Q: The target is an LRRNT domain-containing protein from Euteleostomi, with this sequence: MFVLEGLVLCALLGGAGAQSCPSQCSCSGTAVDCHGQSLRSVPRNIPRNAERLDLNANNLTKITKADFAGLKNLRVLQLMENKISSIERGAFQDLRELERL

The starting nanobody, numbered sequentially along its chain, is: DVQLQASGGGSVQAGGSLRLSCVASQNISRFNALGWYRQVPGSQRERVALIIFGLEYYAGSVEGRFTISRDNAKNSIYLQMNNLKPEDSAVYYCRAISSESYWGQGTQVTVSS

A model of the two together, with the target as the first chain:
Amino acid sequence: MFVLEGLVLCALLGGAGAQSCPSQCSCSGTAVDCHGQSLRSVPRNIPRNAERLDLNANNLTKITKADFAGLKNLRVLQLMENKISSIERGAFQDLRELERL
Amino acid sequence: DVQLQASGGGSVQAGGSLRLSCVASQNISRFNALGWYRQVPGSQRERVALIIFGLEYYAGSVEGRFTISRDNAKNSIYLQMNNLKPEDSAVYYCRAISSESYWGQGTQVTVSS
């Protein structure tokens, strides 16, 4: 039962490092769509091959150093319509390919 | 449309300094990120320095030698390049990033030994 094991693994692996889609998001190819999910923090298990990440229209207040760590291929990051009031130093260090923000 | 005009390139001996300038046609406070990139023929453009939400980031090869800055009143972005090395020779491009990305036309920097 491959699908069941994959689904269970995804649900149990919140933050475990497997390349799976965050449960609050929809993933298609290298695009990760988390818009409008009432998120209060950036999901921890964003696929490392992600090129596009949509976090618009959530309840984010803080961007931490870990939030985008390792997302070296990220080209589009959308953070509009949040309540961000603080950004940790180093939060964008790994985003070397960033083209749109 | 946003237009960016880069200038200040030129030829300099190793160990020298140059200051690049980039003037925007619109208020630069509107952009989420402002930066300088460089390209050697046959290679992809690489990020040299970036201001993003007021935070500064530098490529490891230029950290401690280059300084990015901005002057909102003059709609200008700067790159102060000190202790230049031959490997810093490239075309330098300024960039402004929001929901869209805008590039300046490059300015050539040539560092001779």

A: All structures and outcomes here are computed, so a design's standing reflects its predicted interface and no measurement of affinity.

Q: Round 1 puts I52Q into the binder's CDR2. What happens?

A: It is a far poorer predicted binder, and the starting design remains the incumbent. I52 rests against target F92 and L101, whereas the glutamine variant cannot be placed reliably on the target. A polar amide is probably a bad neighbour for those hydrophobic side chains.

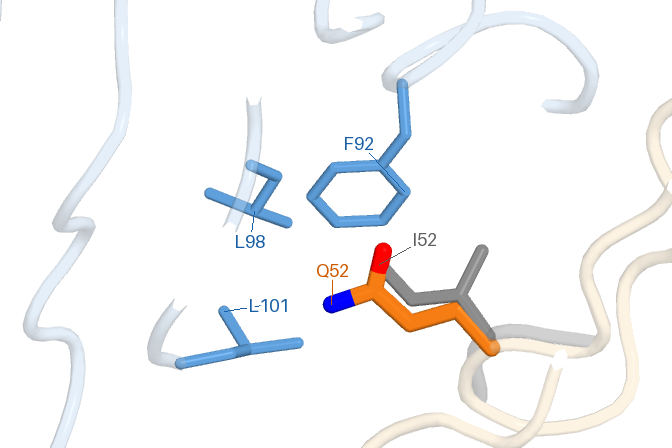
I52Q overlaid on the earlier pose near target F92, L98 and L101, with the old side chain gray, the new one orange and target residues blue. Dashes in these pictures mark polar contacts in a single prediction; the text follows the consensus of the predictions, so the two can differ.

Q: Round 2 tries Y58R, also in CDR2. How does it compare?

A: This is a poorer predicted binder and is dropped. Y58 has no lasting contact with the target, yet arginine leaves the binding arrangement uncertain. The contacts do not explain the loss.

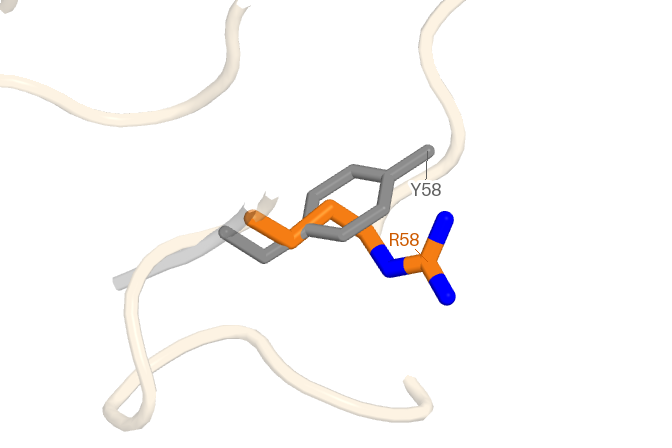
Y58R overlaid on the earlier pose, with no target residue near enough to draw.

Q: What about its neighbour, with Y57F in round 3?

A: The result is a far poorer predicted binder, so tyrosine stays. Y57 lies against target G90, F92 and Q93 and hydrogen-bonds to the F92 backbone. Phenylalanine keeps the ring but lacks the hydroxyl, and no dependable complex emerges. That suggests the ring needs its polar anchor here.

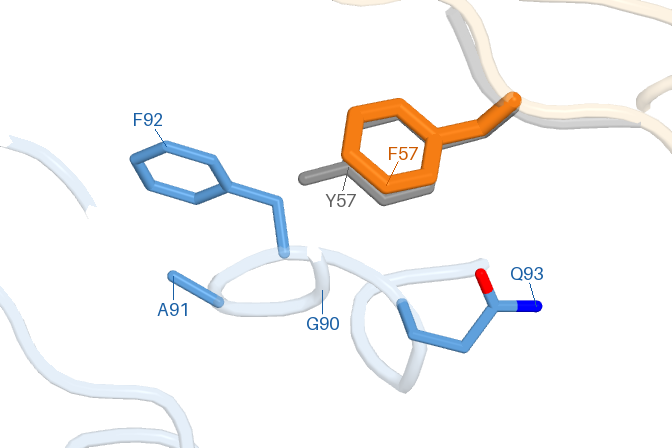
Y57F overlaid on the earlier pose beside target G90, A91, F92 and Q93.

Q: Round 4 brings L55E to CDR2. How does it fare?

A: It is a better predicted binder and becomes the incumbent. Leucine touches target I87, while glutamate lies along target R89 and hydrogen-bonds to the G90 backbone. Elsewhere in the binder, framework R47 gains a hydrogen bond to the target's Q93 backbone, Y57 gains one to the A91 backbone, and I52 loses touch with target L101.

The added backbone bonds plausibly outweigh the lost hydrophobic contact. An acid may also suit the positive surroundings of R89, although no salt bridge appears.

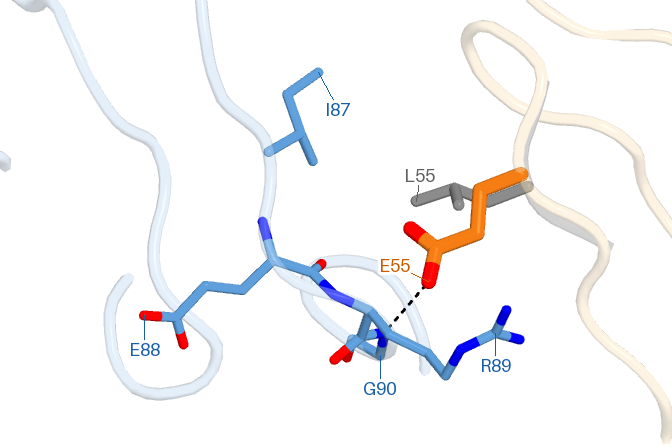
L55E beside target I87, E88, R89 and G90.

Q: With E55 in place, what does Y57D do in round 5?

A: It gives a poorer predicted binder and is set aside. The incumbent's tyrosine covers target G90, F92 and Q93 and bonds to the backbone of A91 and F92. Aspartate only grazes Q93, apparently too short to do either job.

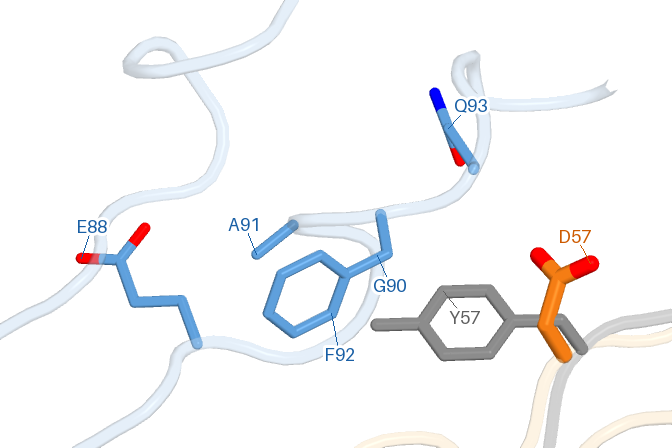
Y57D near target E88, G90, A91, F92 and Q93.

Q: And Y57T in round 6?

A: Predicted binding is about level, and the incumbent keeps Y57. Threonine retains contact with target Q93 but gives up the tyrosine's other interactions. Meanwhile, the backbone of binder Y58 forms a hydrogen bond to Q93, which may compensate. A large ring is evidently not the only workable choice here.

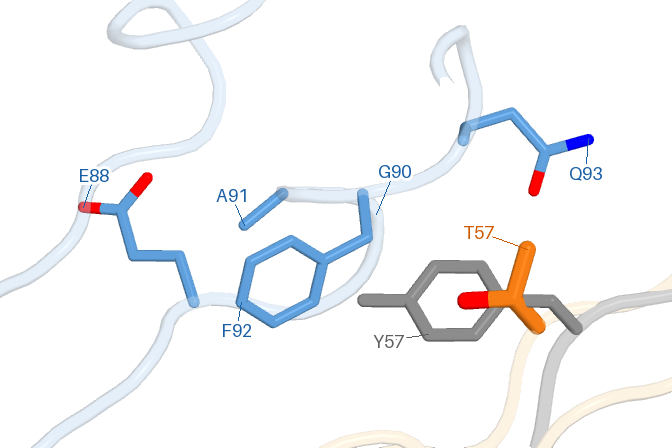
Y57T near target E88, G90, A91, F92 and Q93.

Q: Round 7 moves to CDR3 with S101R. What is the outcome?

A: This makes a far poorer predicted binder, and serine is kept. Binder S101 just brushes target E99. Arginine might seem a natural partner for that acid, but the variant has no trustworthy placement. Its bulk or charge may disturb the loop, though the faint original contact cannot settle the cause.

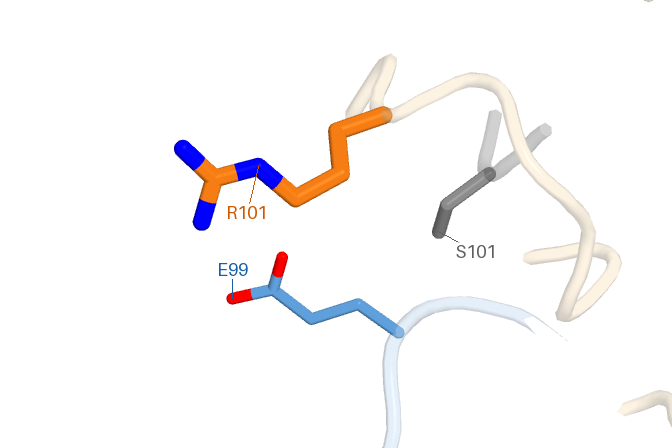
S101R overlaid on the earlier pose near target E99.

Q: Round 8 is Y58F. Where does that land?

A: Y58F is a better predicted binder, so the incumbent now carries L55E/Y58F. The tyrosine skims target Q93, and phenylalanine has no persistent target contact. The other change is that binder R47 comes close to target R96, a pairing of like charges that would normally be unfavorable. These contacts leave the gain unexplained.

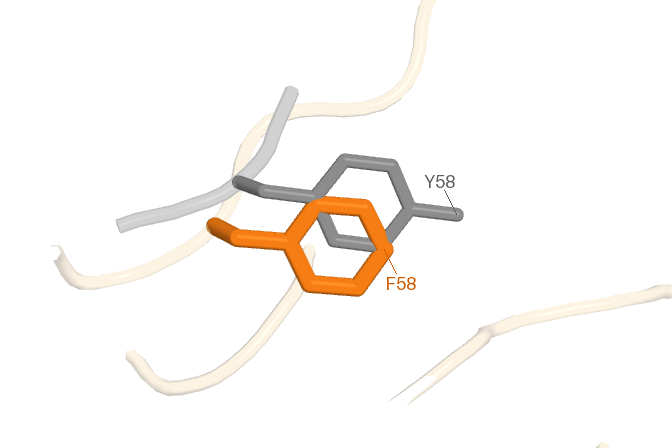
Y58F, with no target residue close enough to be shown.

Q: Round 9 applies Y57F to this incumbent. What follows?

A: Once more it is a far poorer predicted binder and is discarded. Y57 here touches target G90, F92 and Q93 and bonds to the A91 and F92 backbone, while the phenylalanine variant finds no reliable fit. The same result in a different background strengthens the inference that a ring at this spot needs its hydroxyl.

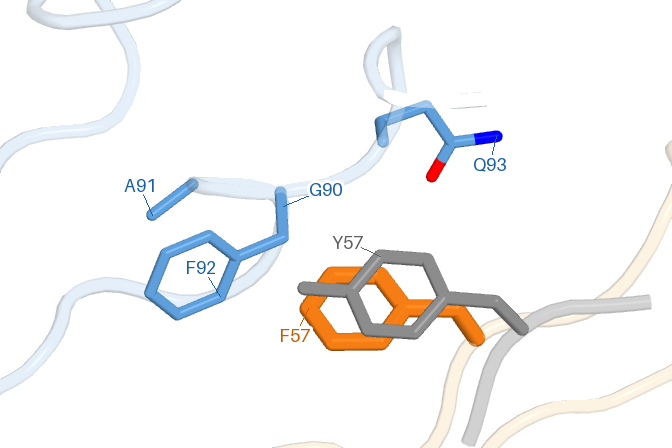
Y57F beside target G90, A91, F92 and Q93.

Q: How does S98I, in CDR3, do in round 10?

A: It yields a far poorer predicted binder, leaving the incumbent unchanged. Binder S98 makes a backbone-to-backbone hydrogen bond with target L101, and with isoleucine the complex becomes uncertain. Isoleucine has the same backbone groups, so the problem may be that its bulky, branched side chain crowds the approach or reshapes the loop.

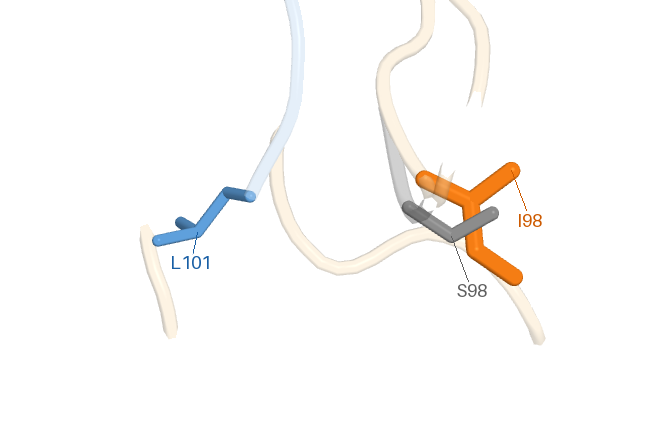
S98I next to target L101.

Q: Round 11 changes the next residue, with S99K. What does that do?

A: Predicted binding is essentially unchanged, and the substitution is not kept. Binder S99 lightly touches target R100 and L101, whereas the longer lysine reaches target M80. Trading these peripheral contacts seems to matter little, even with an added positive charge.

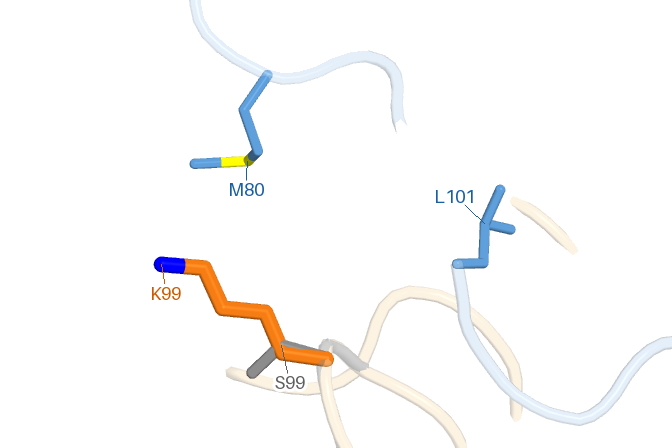
S99K with target M80 and L101.

Q: What comes of F58R in round 12?

A: The two designs are comparable as predicted binders, and F58 stays. Neither side chain holds a contact with the target. The bond from binder E55 to the target's G90 backbone, seen in round 4, shows up afresh, so it seems to come and go between models. Arginine was a setback in round 2, which suggests that its effect depends on the surrounding sequence.

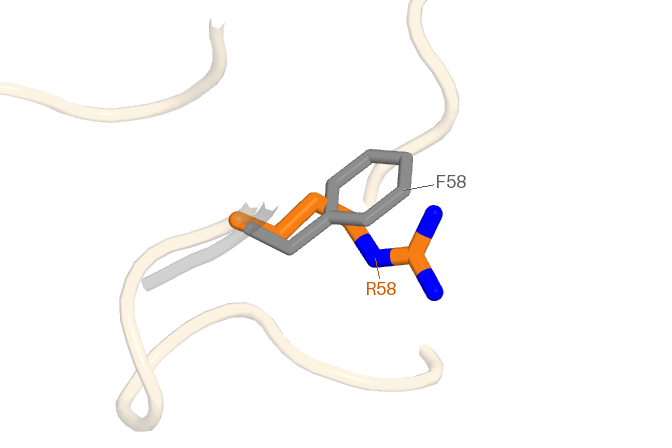
F58R, with no target residue within drawing range.

Q: Round 13 tests E100Q in CDR3. How does it turn out?

A: It is neither a better nor a poorer predicted binder to any clear degree, so glutamate remains. Binder E100 forms a salt bridge with target R100, and neutral glutamine makes no stable contact. The bridge appears to contribute little overall, perhaps because water competes well for those charges.

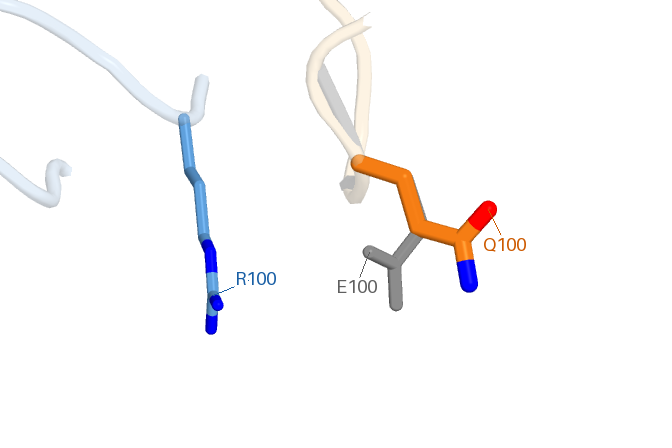
E100Q near target R100.

Q: Round 14 returns to CDR2 with A59D. What is the verdict?

A: This is a better predicted binder, making L55E/Y58F/A59D the incumbent. Alanine has no regular contact with the target, while aspartate forms a salt bridge with target R96. Binder R47 loses its hydrogen bond to the target's L95 backbone. The new charge pair probably more than repays that loss, and it may also ease the repulsion between R47 and R96.

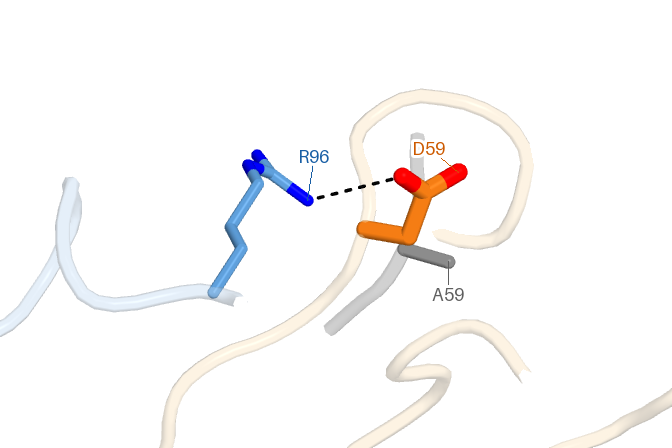
A59D beside target R96.

Q: What does Y57N give in round 15?

A: A poorer predicted binder results, and Y57 is retained. Asparagine touches target F92 but loses the tyrosine's contacts with G90 and Q93 and its bonds to the A91 and F92 backbone. Binder R47 picks up a bond to the F92 backbone, apparently without making up the difference. Polarity alone does not seem sufficient at position 57.

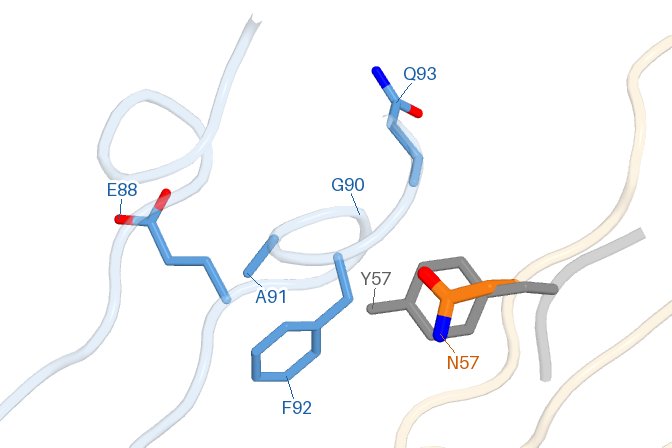
Y57N near target E88, G90, A91, F92 and Q93.

Q: Round 16 introduces I97K in CDR3. How does it compare?

A: It is a far poorer predicted binder and is not carried forward. I97 nestles against target R100, while the lysine variant has no well-defined position on the target. Replacing a compact hydrophobic group with a positive charge beside an arginine plausibly costs packing and adds repulsion.

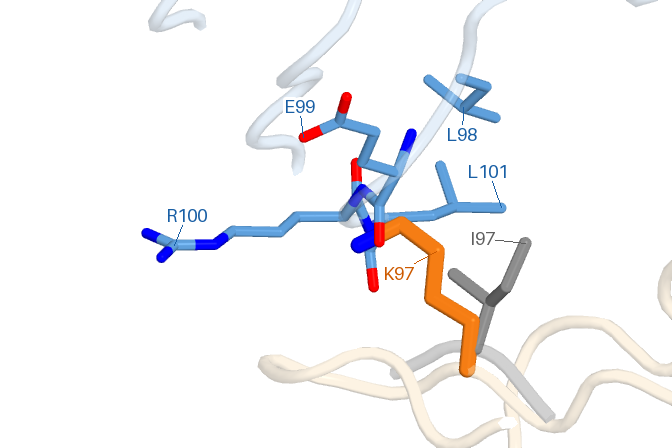
I97K overlaid on the earlier pose near target L98, E99, R100 and L101.

Q: Which design is best overall?

A: The one carrying L55E/Y58F/A59D. It is a far better predicted binder than the start, though its modelled interface is only moderately confident. Its sequence is: DVQLQASGGGSVQAGGSLRLSCVASQNISRFNALGWYRQVPGSQRERVALIIFGEEYFDGSVEGRFTISRDNAKNSIYLQMNNLKPEDSAVYYCRAISSESYWGQGTQVTVSS

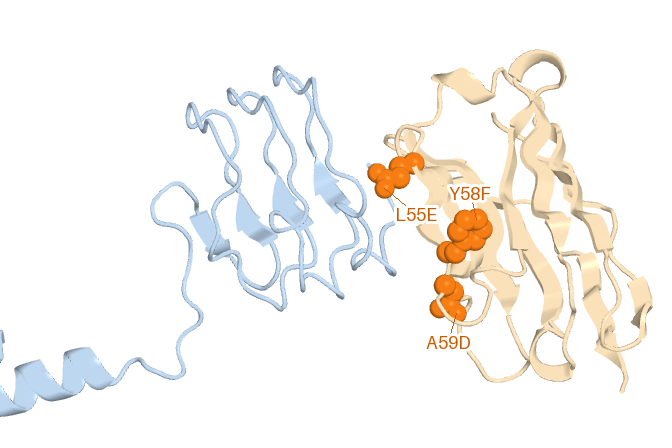
The final complex, with the target pale blue, the binder pale orange and side chains that differ from the start as orange spheres.

Q: What does this target want from a binder?

A: The predictions favor a binder that grips the loop residues from target I87 to L101 with hydrophobic contacts and hydrogen bonds to the backbone. Binder I52 and F53 supply hydrophobic side chains against target F92, with F53 also reaching I87 and L101. Binder N32, R47 and R95 bond to the target backbone at L101, Q93 and L98 respectively, although these three and F53 are never varied.

In CDR2, the predictions favor glutamate at 55, beside target R89 and G90, and aspartate at 59, paired with target R96. Position 57 suits tyrosine, which combines broad contact with backbone bonding, and threonine does about as well in its one test. Phenylalanine at 58 is favored over tyrosine for reasons the contacts do not reveal.

In CDR3, they favor hydrophobic isoleucine at 97 against target R100 and small serines at 98 and 101. Binder positions 99 and 100 tolerate the substitutions tried. The choices to avoid are glutamine at 52, phenylalanine, aspartate or asparagine at 57, lysine at 97, isoleucine at 98 and arginine at 101.